# Varying a helical minibinder against the recombinase XerC

The binder covers a largely hydrophobic surface of XerC, a site-specific recombinase from Mycobacteriales. Several strands, a loop and a neighbouring helix form the site, with charged side chains among the nonpolar ones.

Target sequence: MTASPAISDADRIAAAQAYIDALASHDASKVPFAPGCTRVEVGLKTGFSGNHLRRSLNRGMQYRVIRSVTAPEFTIDGDTVRARFDLSTKPSLAGRRVGAHIDETFLIPADDPAGRAQIHHIRANIRPFLTR

Starting binder, 68 residues: VTYEEFIKFFDDVMDEVEALDSEEEKAFRAEFRRSRREQIRAFFEANGDIKDERKVEYLIVLVLQSLR

Co-folded model of the target and the binder:
Amino acid sequence: MTASPAISDADRIAAAQAYIDALASHDASKVPFAPGCTRVEVGLKTGFSGNHLRRSLNRGMQYRVIRSVTAPEFTIDGDTVRARFDLSTKPSLAGRRVGAHIDETFLIPADDPAGRAQIHHIRANIRPFLTR
Amino acid sequence: VTYEEFIKFFDDVMDEVEALDSEEEKAFRAEFRRSRREQIRAFFEANGDIKDERKVEYLIVLVLQSLR
């Protein structure tokens, strides 16, 4: 019996990075969602499948307003890739930039049966802020 | 933050959202927009100008989360 090679941390981080890039680009075609992928944001289930999440990123109202994202800080804990980054929105409020601090985890197993990094679950903590 | 400042932010958000809407989506979005605008108006009528940063953050969350 031969074992499949473990999926590298770098490939798992690349999968998470692809999701984050799609937030700003609105093109989720390259995001490696598992078919059953789910998402929870601030305790609310907002993603129900890989296909649903791809449509959400491509056409979702909340993503249409994103202007930019910062380079994420990644950490790995078992099957979880955690990313911390900020985003900014196109509209301003009273002359101030509106943004959000994002603390997001991605379930991306190193032993995925597809032999490649796939995102199985996304949990996001989102905290908006105003800047000058 | 005054009502006028916040409703401008909301309208700017909705303008960005609506730029990519299909004709069918536009009709649904117009009713959503009217309903949410009224909720914002009522909030400021009840509270006056908002200086508390946490309340401003709540209103921002209300706008952005309701876009789902």
């Amino acid at each position: 019996m031969t074992a499949s090679p473990a999926i590298s941390d770098a490939d798992r981080i690349a999968a998470a990075q692809a999701y984050i890039d799609a937030l700003a680009s609105h093109d989720a075609s390259k995001v490696p969602f598992a078919p059953g992928c789910t998402r929870v944001e601030v305790g609310l289930k907002t993603g129900f499948s890989g296909n649903h999440l791809r449509r959400s990123l491509n056409r979702g109202m909340q993503y249409r307003v994103i202007r930019s994202v910062t380079a994420p800080e990644f950490t790995i804990d078992g099957d979880t890739v955690r990313a911390r980054f900020d985003l900014s929105t196109k509209p301003s409020l009273a002359g101030r930039r509106v943004g959000a601090h994002i603390d997001e985890t991605f379930l991306i197993p190193a032993d995925d049966p597809a032999g490649r990094a796939q995102i199985h679950h996304i949990r996001a903590n989102i905290r908006p802020f105003l800047t000058r | 933050v005054t009502y006028e400042e916040f409703i401008k932010f909301f309208d700017d958000v909705m303008d960005e959202v609506e730029a990519l809407d299909s004709e069918e989506e536009k009709a649904f979005r117009a009713e959503f927009r009217r309903s949410r605008r009224e909720q914002i108006r009522a909030f400021f009528e009840a509270n006056g100008d908002i200086k508390d940063e946490r309340k401003v953050e709540y209103l921002i969350v209300l706008v952005l989360q309701s876009l789902r």

The binder's first helix lies along the target loop from Lys90 to Ala94, while its third covers target strand residues Val98, Pro128 and Leu130. All three binder helices reach the target's Met61. Structures and binding changes alike come from a computational assessment of predicted interfaces, not from measurement.

## Round 1: Val17Ala

For the Val17Ala variant, predicted affinity improves over the start. Like valine, alanine in helix 1 rests against target Met61 and makes a backbone hydrogen bond to target Arg64. The gains lie elsewhere: binder Phe9 reaches target Ser92, and binder Glu16 and Leu67 reach target Val65. The smaller side chain may let the helices settle closer. This variant becomes the running best.

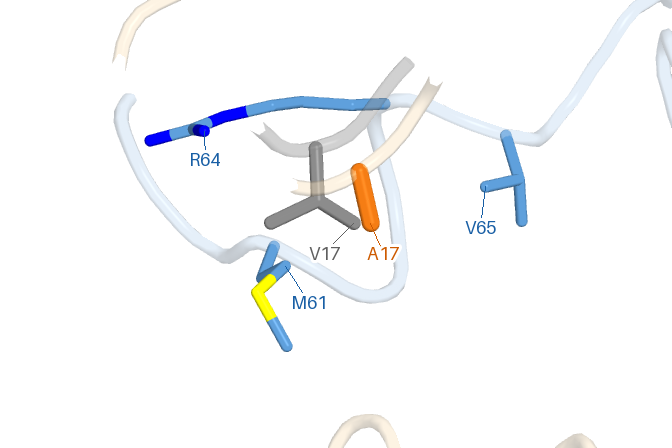
Val17Ala, with the old side chain in gray, the new in orange, and target Met61, Arg64 and Val65 in blue. Throughout, dashed lines are the polar contacts of just the one model drawn; only those that persist from model to model count as bonds in the text.

## Round 2: Phe6Val/Arg68Thr

With Phe6Val/Arg68Thr, modelled binding is far down against the running best. Shortening residue 6 in helix 1 nearly removes its contact with target Leu93. At the binder's C-terminus, threonine gives up the salt bridge to target Glu41, instead meeting target Ile102 and making a backbone hydrogen bond to target Tyr19. The binder shifts, and its new contacts apparently fail to compensate. Either mutation could be responsible, and neither is kept.

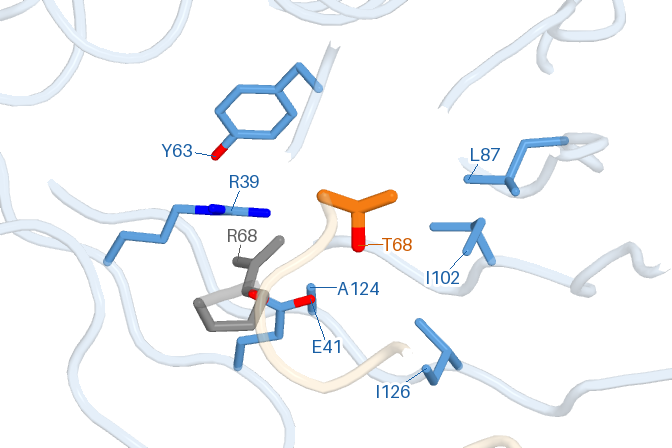
Arg68Thr, with the old binder laid onto the new pose, near target Arg39, Glu41 and Ile102.

## Round 3: Asp12Ser/Ile60Phe

Given Asp12Ser/Ile60Phe, the binder is expected to bind far worse. Serine in helix 1 loses aspartate's contact with target Pro91. In helix 3, phenylalanine leaves target Pro128 and reaches Arg96, Arg97 and Leu130. The binder moves, separating helix 1 from target Ala94, Val98 and Val65. The bulky ring may force this movement, although the pair does not isolate it. Both mutations are dropped.

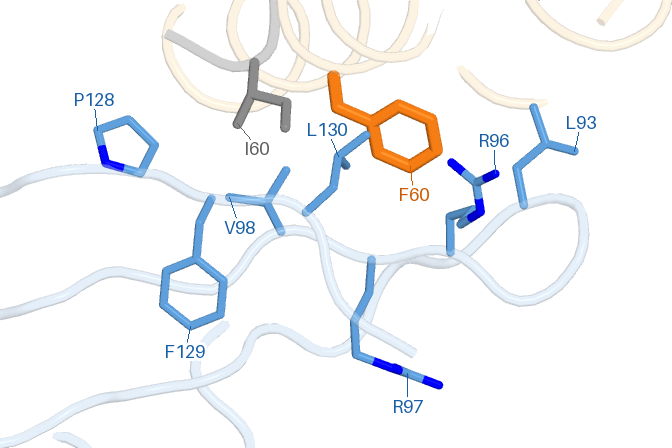
Ile60Phe among target Leu93, Arg96, Arg97, Val98, Pro128 and Leu130.

## Round 4: Leu20Arg/Arg29Pro

The Leu20Arg/Arg29Pro variant's predicted grip is looser than before. Binder loop residue Leu20 only grazes target Arg64, and its replacement finds no stable partner. Proline in helix 2 loses Arg29's contact with target Met61. Charge repulsion near that target arginine and distortion of the helix by proline are both plausible causes. The running best stands.

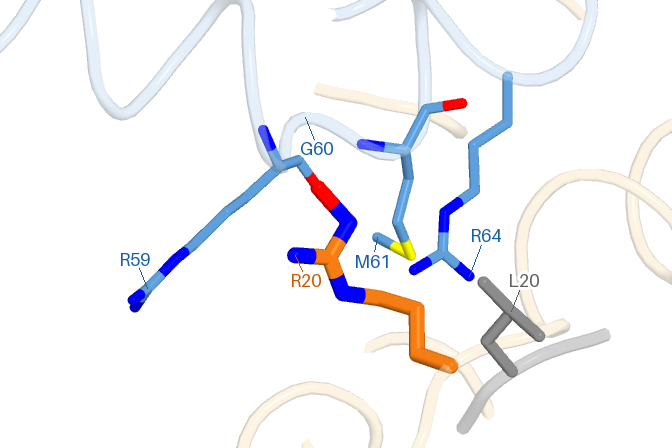
Leu20Arg near target Arg59, Gly60, Met61 and Arg64.

## Round 5: Asp12Thr

Asp12Thr is computed to be strongly affinity-lowering. Aspartate lies against target Pro91, but the variant cannot be placed reliably on the target, so its contacts are unknown. Threonine removes a charge and puts a β-branched side chain into helix 1, either of which might matter. Aspartate stays.

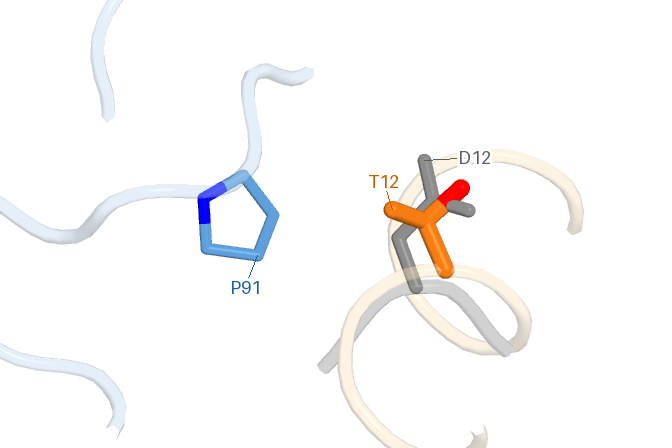
Asp12Thr beside target Pro91, with the variant laid onto the earlier design's pose.

## Round 6: Asp21Glu

Modelled engagement of the target by Asp21Glu persists essentially unchanged. This binder loop residue trades a salt bridge with target Arg64 for packing against target Met61, which binder Leu67 no longer touches. The gain and losses may roughly cancel. The mutation is not carried forward.

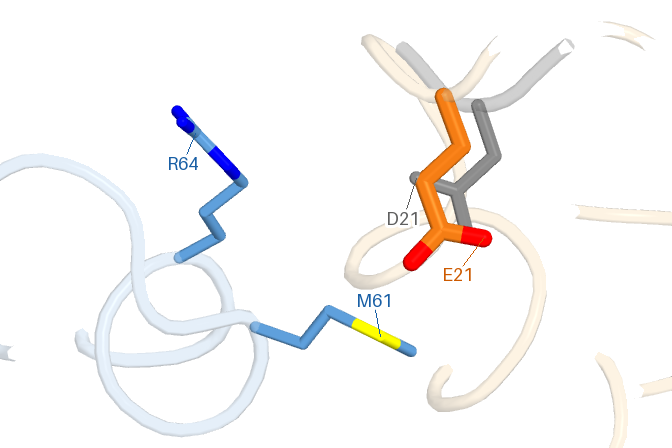
Asp21Glu with target Met61 and Arg64.

## Round 7: Arg29Ile

For Arg29Ile, predicted affinity declines sharply. Both side chains reach from helix 2 to target Met61. Elsewhere, binder Leu67 loses target Val65, while binder Ala19 gains a backbone hydrogen bond to target Arg64 and binder Glu57 meets target Pro128. These contacts do not explain so large a decline. Arginine is retained.

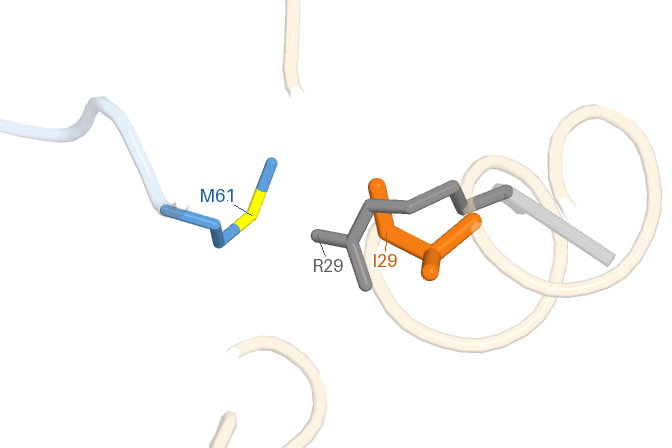
Arg29Ile beside target Met61, with the old binder laid onto the new pose.

## Round 8: Val56Ile/Leu64Phe

With Val56Ile/Leu64Phe, computed binding is up against the running best. Both original helix 3 residues only brush the target, Val56 at Leu93 and Leu130, and Leu64 at Pro128. Isoleucine now packs against target Leu130, and phenylalanine against target Thr89. The larger hydrophobic groups probably fill space over the strands, though their separate contributions are unknown. Both join Ala17 in the running best.

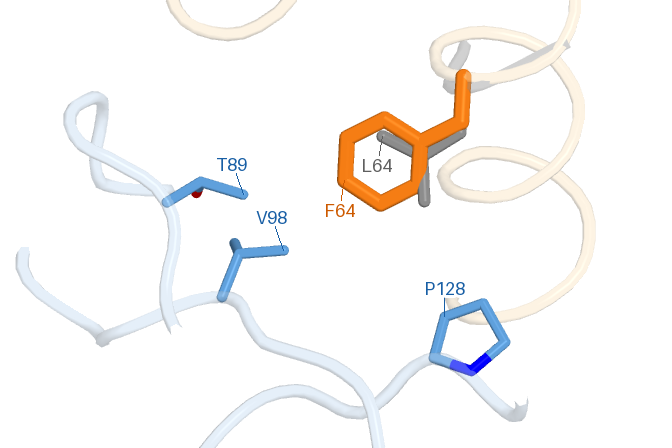
Leu64Phe with target Thr89, Val98 and Pro128.

## Round 9: Glu53Gln

Given Glu53Gln, the binder is expected to bind much as before. In the starting design this helix 3 glutamate pairs with target Arg96, but in the running best it has no lasting contact. Glutamine merely skims target Leu130, suggesting that the charge matters little here. The mutation is set aside.

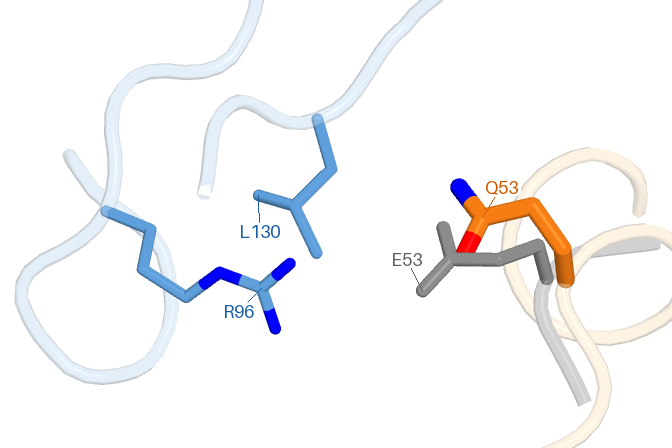
Glu53Gln near target Arg96 and Leu130.

## Round 10: Glu5Gln/Arg29Gln

The Glu5Gln/Arg29Gln variant's modelled grip is looser than that of the running best. Residue 5 in helix 1 still touches target Ala94, and residue 29 in helix 2 still touches target Met61, so the contacts offer no explanation. Proline, isoleucine and glutamine at position 29 all accompany declines, which suggests a preference for arginine, but Glu5Gln may also contribute. Neither mutation is kept.

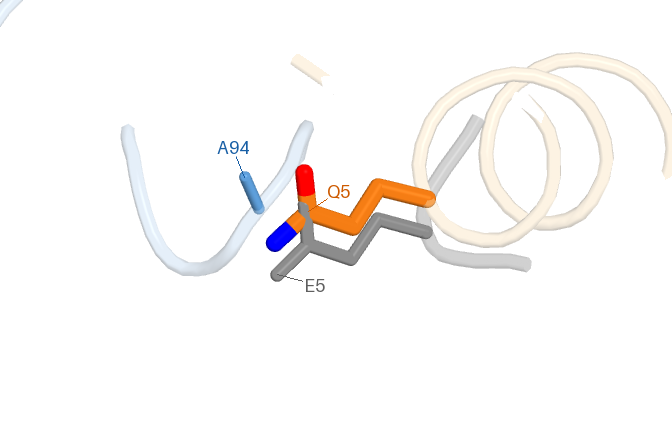
Glu5Gln beside target Ala94.

## Round 11: Phe9Trp/Phe64Trp

Phe9Trp/Phe64Trp is predicted to be affinity-preserving. In helix 1, Trp9 keeps phenylalanine's contacts with target Pro91, Ser92, Leu93 and Val98, adding a hydrogen bond to the Pro91 backbone. In helix 3, Trp64 leaves target Thr89 for Val98, Ala100 and Pro128. The surface seems to accommodate larger rings, although opposing effects could be hidden in the pair. Both phenylalanines stay.

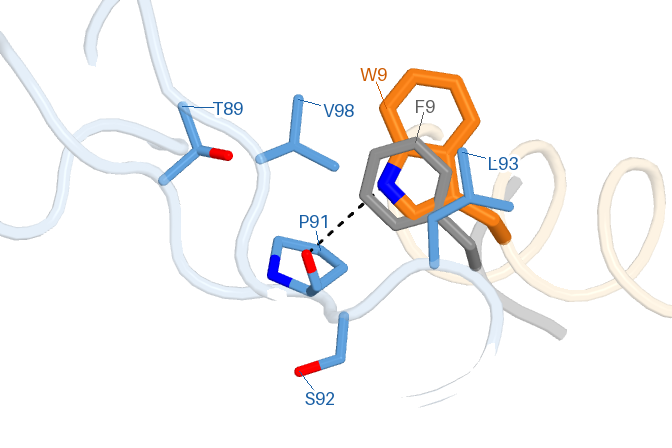
Phe9Trp with target Thr89, Pro91, Ser92, Leu93 and Val98.

## Round 12: Ile60Leu

Computed engagement by Ile60Leu remains about the same. Leucine preserves the helix 3 contacts with target Val98 and Pro128 and adds Phe129. Other binder residues pick up target Leu93, Arg64 and Arg127, without evident benefit. An aliphatic side chain of equal size appears to serve equally well, and isoleucine is retained.

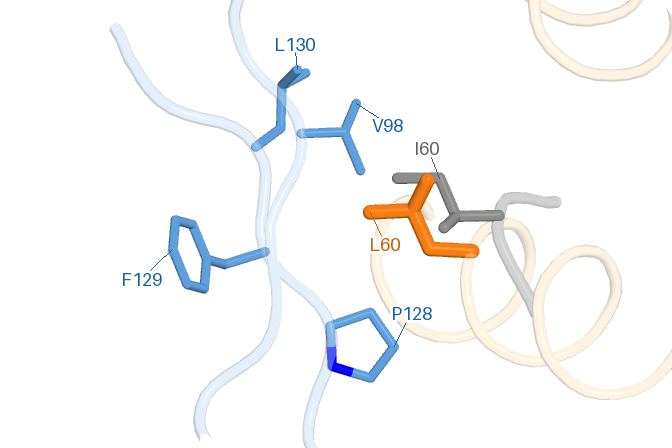
Ile60Leu with target Val98, Pro128, Phe129 and Leu130.

## Round 13: Phe6Leu/Leu67Pro

For Phe6Leu/Leu67Pro, predicted affinity falls steeply. Leucine in helix 1 maintains the contact with target Leu93, but proline at the end of helix 3 abandons target Met61, Gln62 and Val65. Nearby contacts rearrange, and binder Ala17 and Asp21 lose their hydrogen bond and salt bridge to target Arg64. Proline, which disrupts helices, is the likelier cause, although it is not tested alone. The pair is dropped.

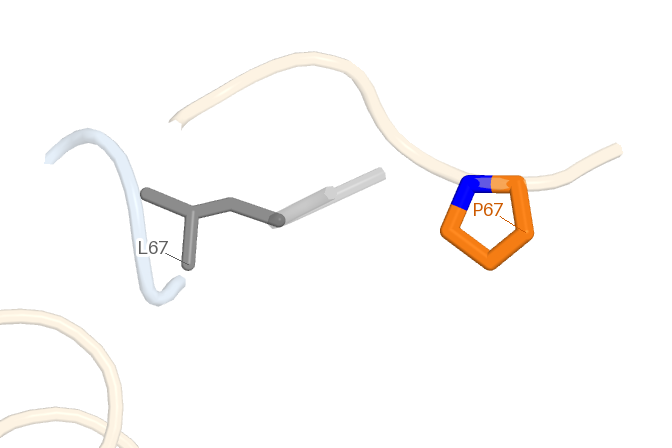
Leu67Pro, with the old binder laid onto the new pose and no target residue close enough to draw.

## Round 14: Val61Thr

With Val61Thr, modelled binding rises above the running best. Valine in helix 3 sits against target Pro128, whereas threonine hardly reaches it. Binder Phe64 now meets that proline, and binder Val1 meets target Leu93. The similarly shaped but more polar side chain may permit a small adjustment that improves packing elsewhere. Thr61 is carried forward.

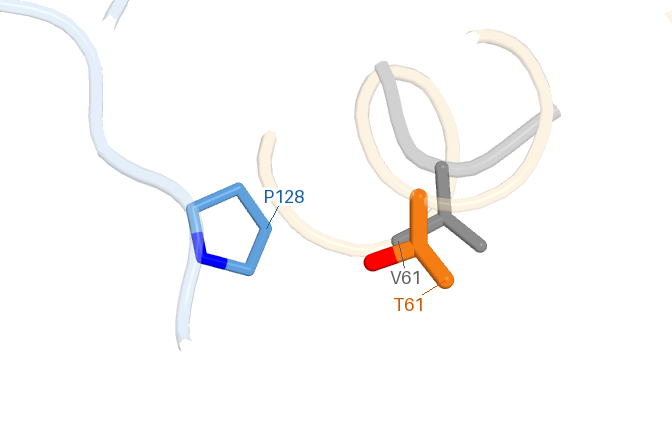
Val61Thr beside target Pro128.

## Round 15: Glu5Asp

Given Glu5Asp, the binder is expected to bind about as well as before. Aspartate preserves both the negative charge and the helix 1 contact with target Ala94, so glutamate's extra length seems unimportant. The running best is unchanged.

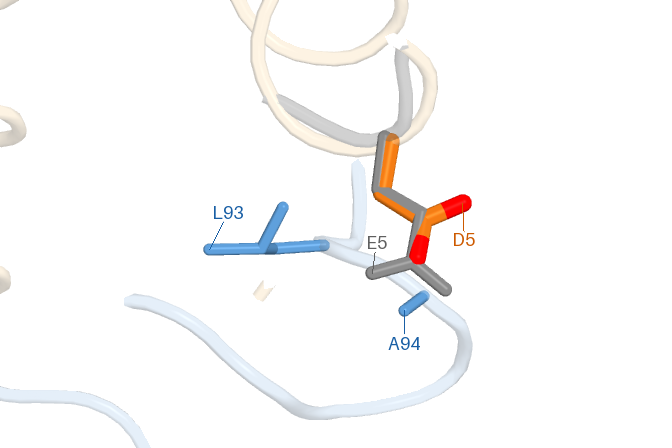
Glu5Asp near target Leu93 and Ala94.

## Round 16: Ile60Phe

The Ile60Phe variant's predicted grip is far looser than before. The ring retains isoleucine's contacts with target Val98 and Pro128 and adds Leu93 and Leu130, but binder Ile56 loses its hold on target Leu130. Since leucine is tolerated at this helix 3 position, aromatic bulk probably crowds the interface. This could also account for round 3, without showing that Asp12Ser is harmless. Isoleucine stays.

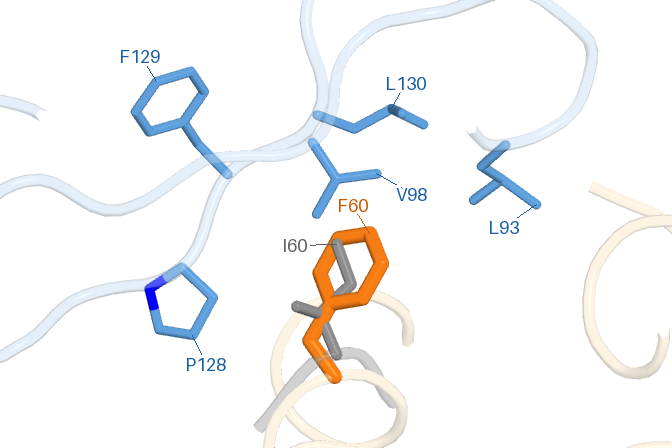
Ile60Phe among target Leu93, Val98, Pro128, Phe129 and Leu130.

## Val17Ala/Val56Ile/Val61Thr/Leu64Phe

The best design in the series is the round 14 variant, Val17Ala/Val56Ile/Val61Thr/Leu64Phe. It is predicted to bind far better than the start, and its interface is modelled with confidence.

Final sequence: VTYEEFIKFFDDVMDEAEALDSEEEKAFRAEFRRSRREQIRAFFEANGDIKDERKIEYLITLVFQSLR

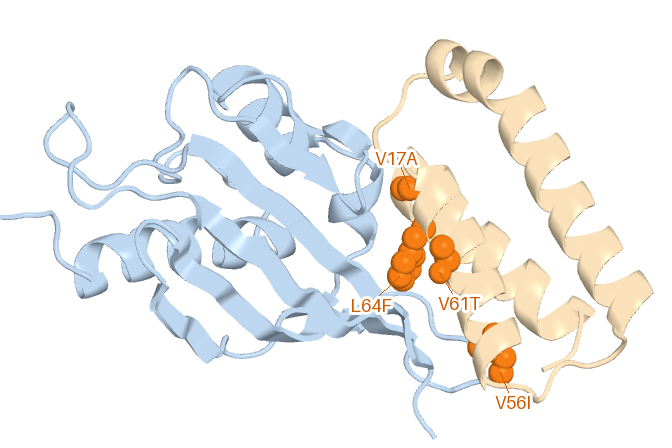
The final complex, with the target in pale blue, the binder in pale orange and the side chains that differ from the start as orange spheres.

## What XerC wants from a binder

The predictions favor hydrophobic side chains sized to their sites. Over the target strands, helix 3 does best with Ile56 and Phe64 together, isoleucine or leucine at position 60, and threonine rather than valine at 61. Along the target loop, helix 1 supplies Phe6, an aromatic ring at 9, Asp12 and Val13. Against the target helix, the favored binder has a small alanine at 17, arginine at 29 and leucine at 67.

Salt bridges flank this packing, joining binder Glu16, Asp21 and Arg68 to target Lys90, Arg64 and Glu41, respectively. The binder tolerates the conservative mutations Glu5Asp, Asp21Glu and Glu53Gln.

The predictions disfavor phenylalanine at binder position 60, threonine at 12 and isoleucine at 29. Paired mutations also caution against proline in the contacting helices and against shortening Phe6 and Arg68 together. Added contacts alone do not ensure better predicted binding, so each side chain should also be judged by how it lets its neighbours pack.